# A helical minibinder against an Aeropyrum cofactor biosynthesis domain

A leucine at the start of a helix marks one end of this site on the dinitrogenase iron-molybdenum cofactor biosynthesis domain-containing protein from Aeropyrum sp. From there, a strip of mostly nonpolar side chains runs between flanking lysines. Every structure and outcome below was computed, and no affinity was measured.

Target: MKFIVLAKGYKISNPLEADRLFLVDLKENFIREEESLGASKGLVVLTKAILKAKSVKAEGIIVSSIGLKGLEISEKLNINIYRFKGELKDLLDSRYLEKVSGDNIDICDCCMRRL

Starting binder, 69 residues: QEEEEELEEVLEEFAKVKEGTLKDEAKKIAETILRHFGKFVGRAVFERTKRRFSSASPELAEAFEKVLQ

The predicted pose of the binder on its target:
């Protein structure tokens, strides 16, 4: 079961702060860096994650947080978004990933434009 | 400005997609992202990016035409 993970360093992150993409395979039990994001931020990061997820047929993308706009784009493209707080290595020991939906997303004053 | 640069960088990612590997998926993704940017960039920026990127990728050309309908 494969996931694309947004990270800052080795800590799971969000599209606004992430600087690296990882592939995590929970069945084969490995973590592999796929791309350094450099100065790319926001929608560029989400785009790279979606394209990589489709390319490797991942179950979805793992983030520390996502806004309504990022969720809306991902849902229209049939990409599952999972929320996890912690470090990359903790994913290998995790039994649960919270799938993000309109029912459990944090809604804030800025969420009409937030990824 | 920053929105225009972000759009161009996104479109460059789609121009890198090899024909025949993610062709149909890339087109759908490009369409969705172009609709997103259409809400936030001005028409002049959108038309300029259409001219630049439609010749770089057939999938992008189709995505631009679909969004403008």
């Amino acid at each position: 079961m494969k996931f694309i993970v947004l990270a800052k360093g080795y800590k799971i992150s969000n599209p606004l702060e992430a600087d690296r993409l990882f592939l995590v395979d929970l069945k084969e039990n490995f973590i592999r860096e796929e791309e350094s994001l450099g100065a790319s931020k926001g929608l560029v990061v989400l785009t790279k994650a979606i394209l990589k997820a489709k390319s490797v047929k991942a179950e979805g993308i793992i983030v520390s947080s996502i806004g309504l706009k990022g969720l809306e784009i991902s849902e229209k493209l049939n990409i599952n978004i999972y929320r996890f707080k912690g470090e990359l290595k903790d994913l290998l020991d995790s039994r649960y990933l919270e799938k993000v939906s309109g029912d459990n997303i944090d809604i804030c004053d800025c969420c009409m434009r937030r990824l | 400005q920053e929105e225009e640069e972000e759009l161009e960088e996104v479109l460059e990612e789609f121009a890198k997609v090899k024909e025949g590997t993610l062709k149909d998926e890339a087109k759908k993704i490009a369409e969705t992202i172009l609709r997103h940017f259409g809400k936030f960039v001005g028409r002049a920026v959108f038309e300029r990016t259409k001219r630049r990127f439609s010749s770089a990728s057939p999938e992008l050309a189709e995505a631009f035409e679909k969004v403008l309908q």

Binder helix 1 began against target L43, V44, T47, K48 and L51. Helix 2 ran from target K54 and S55 past I50, L77, K76 and I73 to L43. Each step mutated the parent sequence, the best design up to that point, and was compared with it.

## The two helices along the nonpolar strip

Step 1. Variant L22H was annotated as lowering predicted affinity. In helix 2, L22 had rested against target K54 and S55, whereas the histidine variant could not be placed reliably. A polar ring may have been a poor partner for the lysine's hydrocarbon stem.

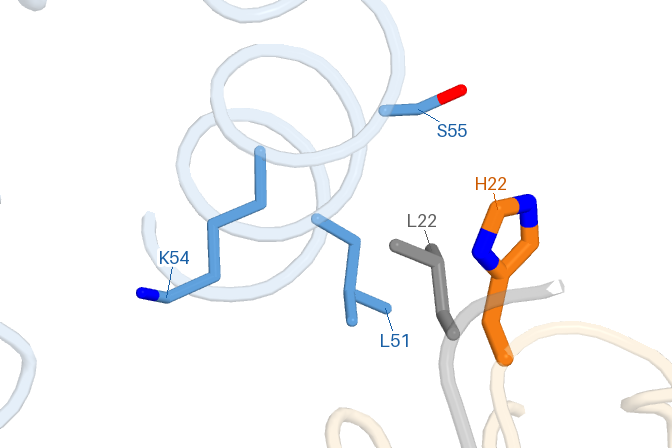
L22H near target L51, K54 and S55, with the old side chain gray, the new one orange and target residues blue. These views use one predicted model apiece and draw its polar contacts as dashes; some don't hold up in repeat predictions, and the text doesn't count them.

Step 2. For this binder, E6T/F14H was predicted to hinder binding. In helix 1, E6 had lain against target L43 and hydrogen-bonded to its backbone, while F14 covered target T47 and L51. The variant's position was uncertain, and either the shorter threonine or the more polar ring could have been responsible.

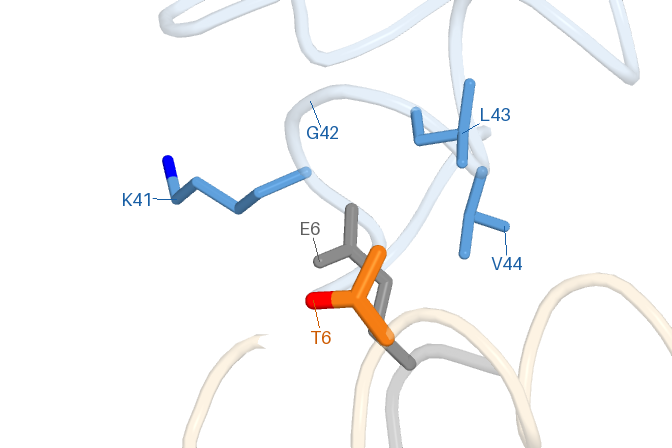
E6T beside target K41, G42, L43 and V44.

Step 3. Against the parent sequence, I29V left predicted binding about unchanged. The valine in helix 2 kept isoleucine's contacts with target I50 and L77 and added L51 and K54, while binder I33 shifted from target T47 to L43. One carbon fewer seemed tolerable, but the mutation was not kept.

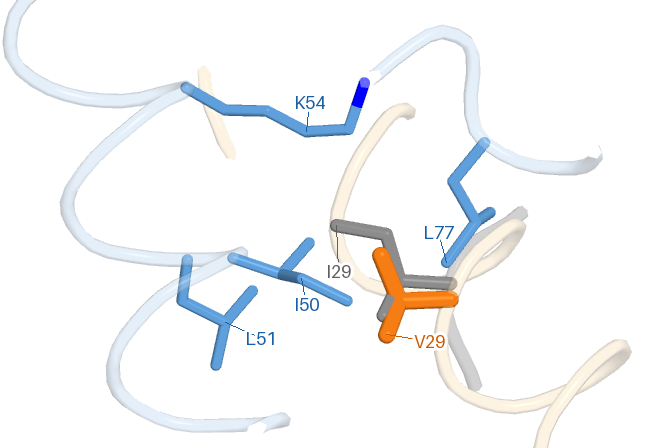
I29V among target I50, L51, K54 and L77.

Step 4. Introduced into the parent sequence, I33N/F40Y produced a large loss in predicted binding. I33 in helix 2 had touched target T47, and F40 in the following loop had touched target K69. No dependable complex emerged. Burying a polar amide could have been costly, though the tyrosine's share was unknown.

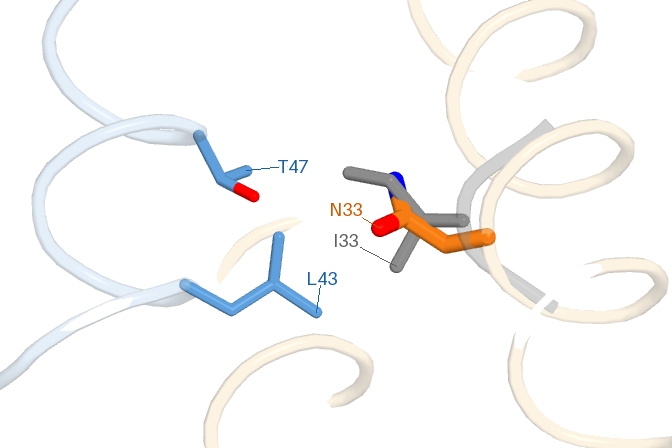
I33N beside target L43 and T47.

Step 5. The L22M mutant was classified as enhancing predicted affinity and became the parent sequence. Methionine met the same target residues as leucine, K54 and S55, so the contacts did not explain the gain. Its flexible nonpolar chain may simply have fitted better.

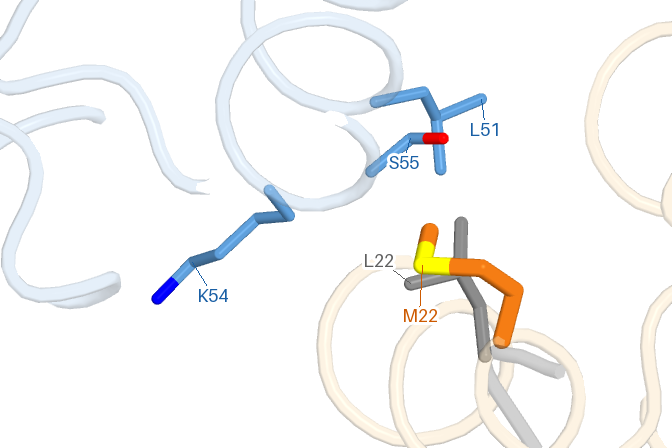
L22M near target L51, K54 and S55.

## The polar borders and the L43 end

Step 6. E2K/E13Y yielded a binder predicted to grip the target less firmly than the parent sequence. In helix 1, E2 had grazed target K41, and the lysine made no lasting contact. Y13 lay across target T47, K48 and L51 but gave up the salt bridge from E13 to K48. Binder M22 gained target L51, while E6 lost its backbone hydrogen bond. The added packing apparently did not repay the polar losses.

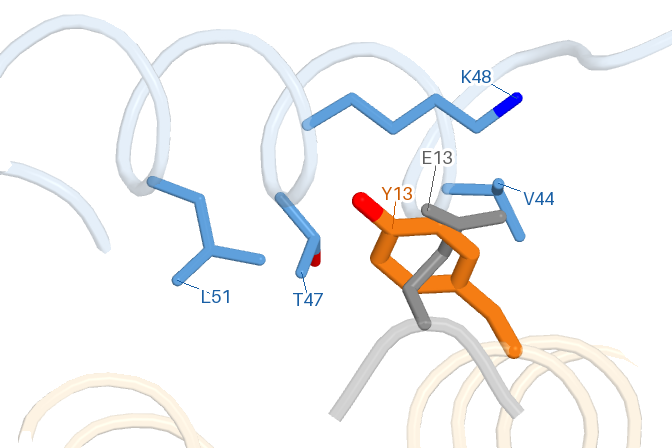
E13Y near target V44, T47, K48 and L51.

Step 7. Variant H36R was annotated as sharply lowering predicted affinity. H36 in helix 2 had sat against target K69 and I73, and the arginine variant found no reliable placement. A long cation was plausibly unwelcome between target K69 and K76.

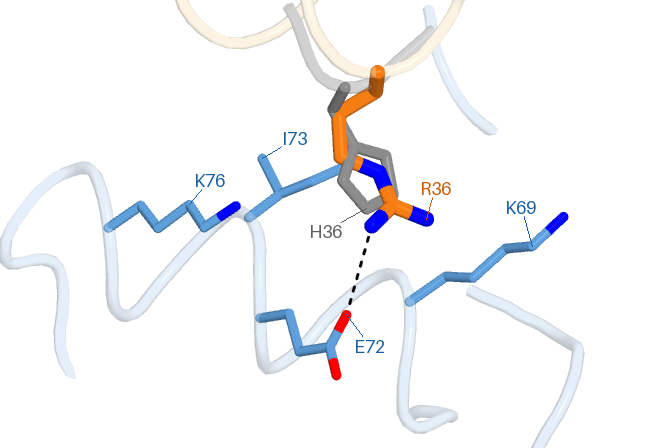
H36R near target K69, E72, I73 and K76.

Step 8. E6V/V10Y greatly hindered binding in the model. E6 had touched target K41 and L43, and V10, one turn along helix 1, had nestled against target L43, V44 and T47. The resulting complex was uncertain. Valine could not supply the hydrogen bond to the L43 backbone, and tyrosine may have been too bulky, but the effects were not separated.

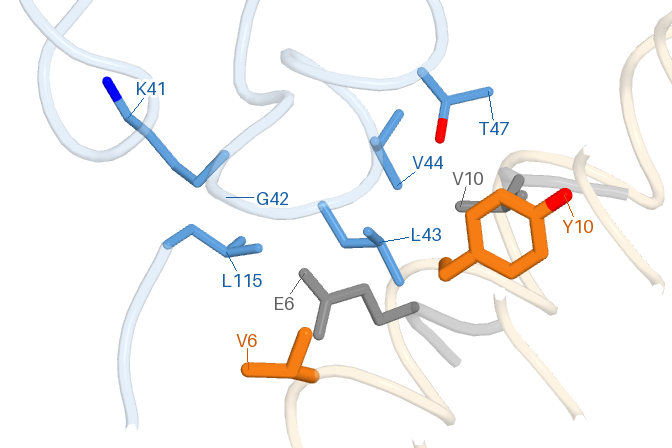
E6V and V10Y near target K41, G42, L43, V44, T47 and L115.

Step 9. Against the parent sequence, E9Y/E13L was predicted to make a far poorer binder. E9 had leaned on target V44, and E13 had paired with target K48. No trustworthy arrangement was found after both helix 1 acids were removed, possibly because this lysine-rich surface suited negative charge.

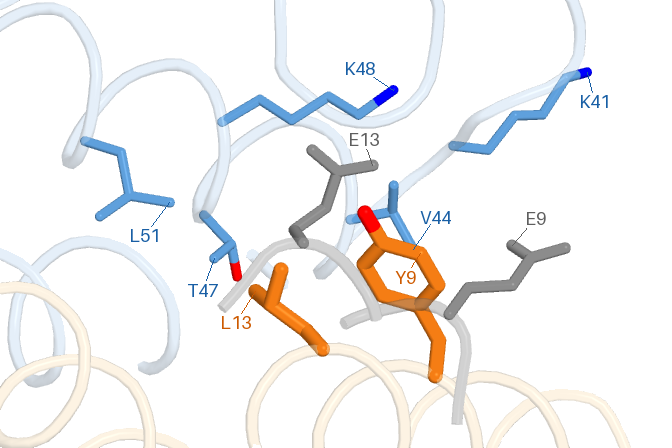
E9Y and E13L near target K41, V44, T47, K48 and L51.

## Helix 2 and the adjoining loop

Step 10. M22G produced a large loss in computed binding, and the binder could no longer be placed with confidence. Glycine offered no side chain to cover target K54 and S55, and it may also have loosened helix 2.

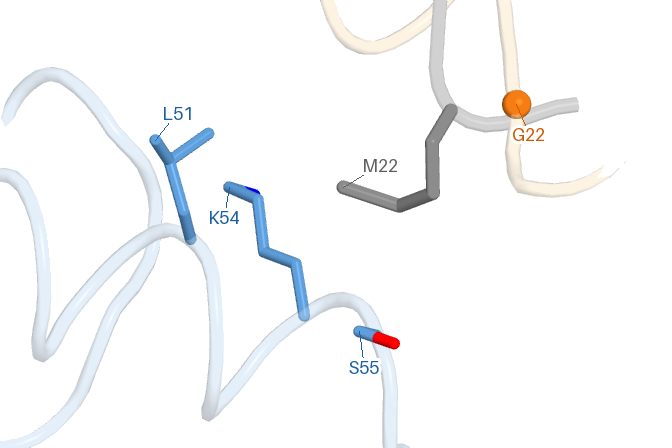
M22G near target L51, K54 and S55.

Step 11. The G20P/G42P mutant was classified as enhancing predicted affinity and was carried forward. Binder position 20, at the start of helix 2, and position 42, in the loop after it, made no sustained target contact before or after. Proline restricts the backbone, so a stiffer binder was one possible explanation, with neither mutation tested alone.

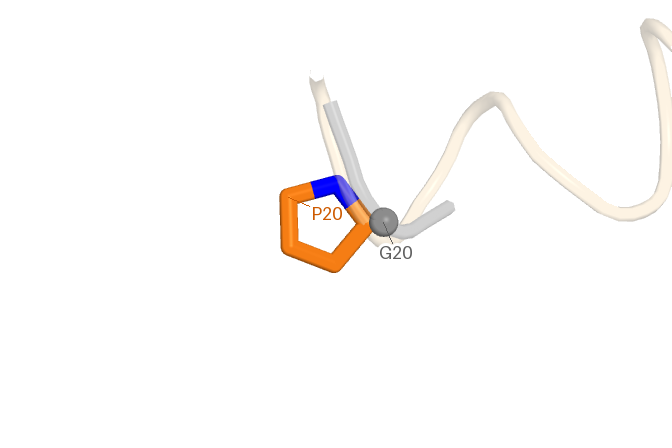
G20P, with no target residue close enough to be drawn.

Step 12. T32V yielded a binder expected to grip more firmly, and it became the parent sequence. Both residues lay against target K76 and L77. Swapping a hydroxyl for a methyl preserved the branched shape and probably better suited the leucine and the lysine stem.

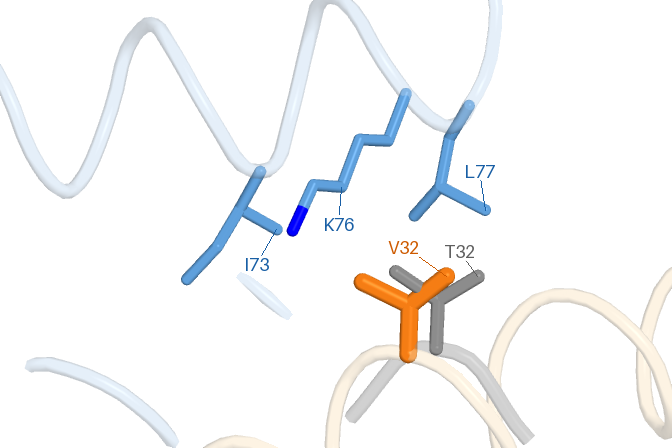
T32V beside target I73, K76 and L77.

## Where both helices meet the central strip

Step 13. Variant V10I/V32A was annotated as strongly lowering predicted affinity. I10 reached target L43 as well as V44, but A32 kept only target L77 and lost K76. Thinner packing at position 32 was a plausible cause, although crowding at position 10 could not be excluded.

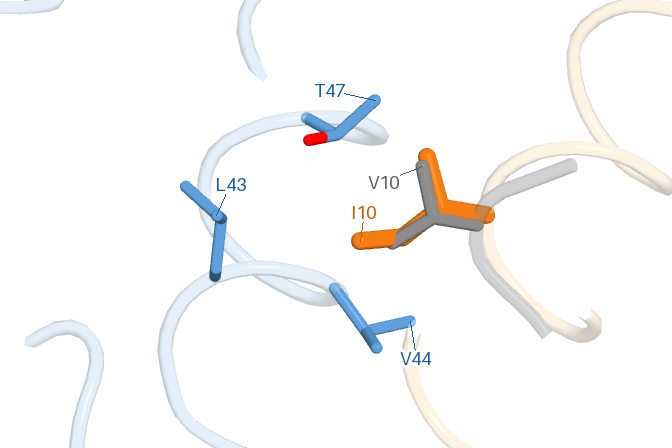
V10I beside target L43, V44 and T47.

Step 14. E13F/F37L was predicted to hinder binding. F13 spread over target T47, K48 and L51 without the salt bridge, and L37 in helix 2 only brushed target L43 and K69, where F37 had sat firmly on L43. Binder E6 traded its backbone hydrogen bond for a salt bridge to target K69, F14 lost target L51, and M22 moved from target K54 to L51. With so much rearranged, neither mutation could be singled out.

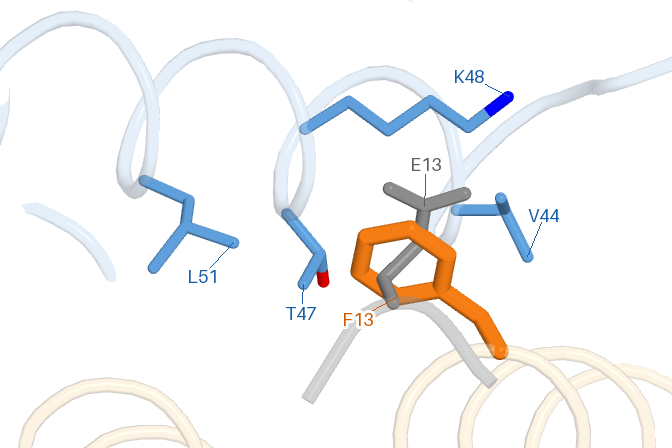
E13F near target V44, T47, K48 and L51.

Step 15. Against the parent sequence, F14I was predicted to make a better binder, and it was kept. F14 had covered target T47 and L51, whereas I14 hardly reached T47. Binder V10 picked up T47, and E13 lost its salt bridge to target K48. These contacts did not readily explain the gain, though a smaller side chain may have let helix 1 settle differently.

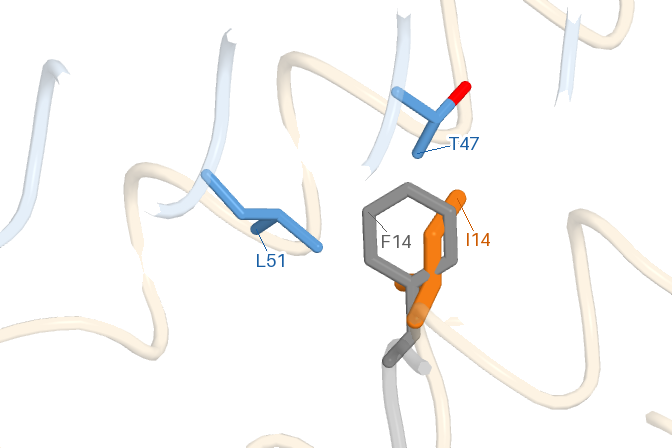
F14I beside target T47 and L51.

Step 16. Introduced into the parent sequence, E9K/I29V produced a gain in predicted binding, and both mutations were carried forward. K9 only skimmed target V44, where E9 had packed. V29 kept target L51 and L77 and exchanged I50 for K54, and the salt bridge from binder E13 to target K48 returned. I29V alone had been neutral in an earlier background, hinting at a role for K9 or the combination. Position 9 evidently did not need an acid.

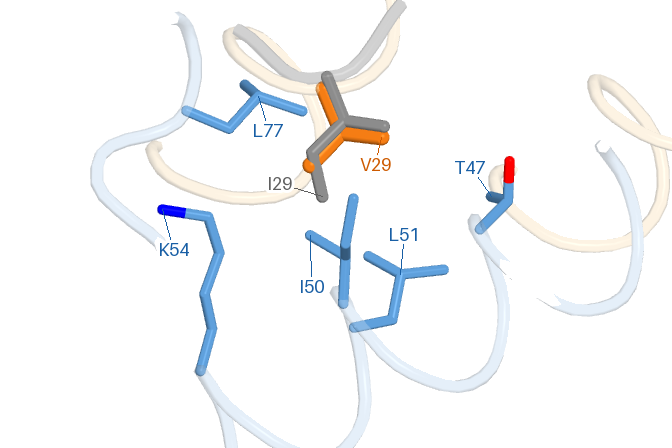
I29V among target T47, I50, L51, K54 and L77.

## From the L43 backbone to L51

Step 17. The E6K mutant was classified as severely reducing predicted affinity, and its placement was uncertain. A carboxylate can accept a hydrogen bond from an exposed backbone amide at the start of a helix, as E6 probably did at target L43. Lysine cannot, and it also brought positive charge near target K41. This reading also fitted the paired mutants carrying T6 and V6.

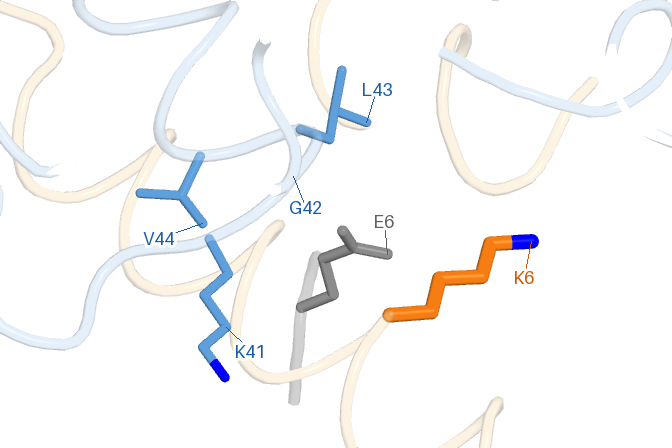
E6K, laid onto the earlier design's pose, beside target K41, G42, L43 and V44.

Step 18. I14T/V29W yielded a binder predicted to grip far less firmly, with no convincing bound arrangement. I14 had lightly touched target T47 and L51, and V29 had fitted among target L51, K54 and L77. Tryptophan may have overfilled that space, though the polar threonine could also have contributed.

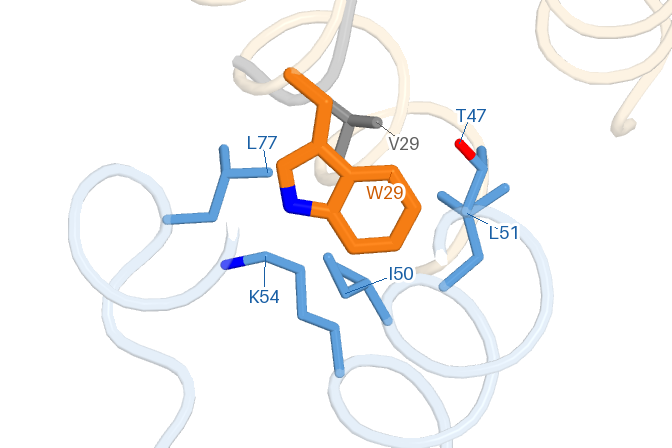
V29W, laid onto the earlier design's pose, among target T47, I50, L51, K54 and L77.

Step 19. Variant E13Y was annotated as lowering predicted affinity. Tyrosine lay against target K48 and L51 but could not form the salt bridge. Binder I14 gained target T47, while V17 lost target L51. This single mutation suggested that glutamate was worth more here than aromatic packing, despite its closeness to the like-charged target E35.

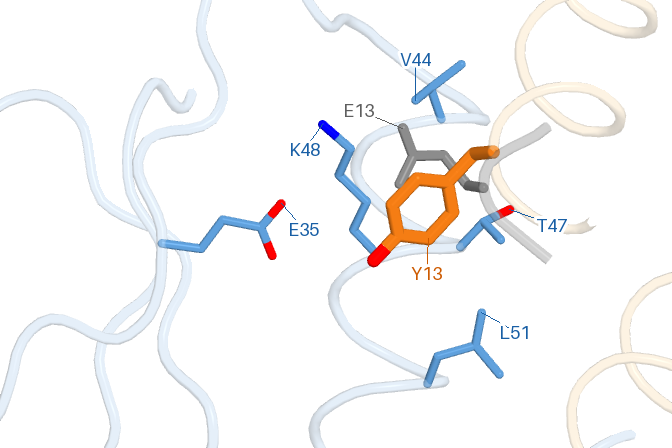
E13Y near target E35, V44, T47, K48 and L51.

## The whole interface

The best design carried E9K/F14I/G20P/L22M/I29V/T32V/G42P. It was predicted to bind far better than the starting binder, with a confidently modelled interface.

Final binder: QEEEEELEKVLEEIAKVKEPTMKDEAKKVAEVILRHFGKFVPRAVFERTKRRFSSASPELAEAFEKVLQ

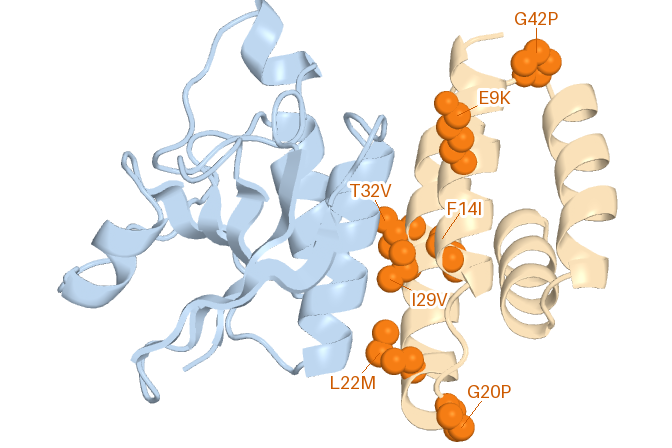
The final complex, with the target pale blue, the binder pale orange and side chains that differ from the start as orange spheres.

The predictions favored a nonpolar center bordered by well-placed acids. Binder E6 hydrogen-bonded to the backbone of target L43 and E13 paired with target K48, and every variant replacing either fared worse. Binder E25 also formed a salt bridge with target K54, but was never varied.

Between the acids, the models favored moderate nonpolar side chains: binder V10, I33 and F37 around target L43, V17 and M22 at target L51, V29 and V32 at target L77, and isoleucine over phenylalanine at position 14. Binder H36 against target I73 was preferred to arginine, and the pair of prolines outside the interface was also favored.

The predictions argued against lysine at binder position 6, arginine at 36, histidine or glycine at 22, and tyrosine at 13. On the weaker evidence of paired mutations, they also discouraged large aromatics at 10 and 29, polar residues at 14 and 33, and alanine at 32.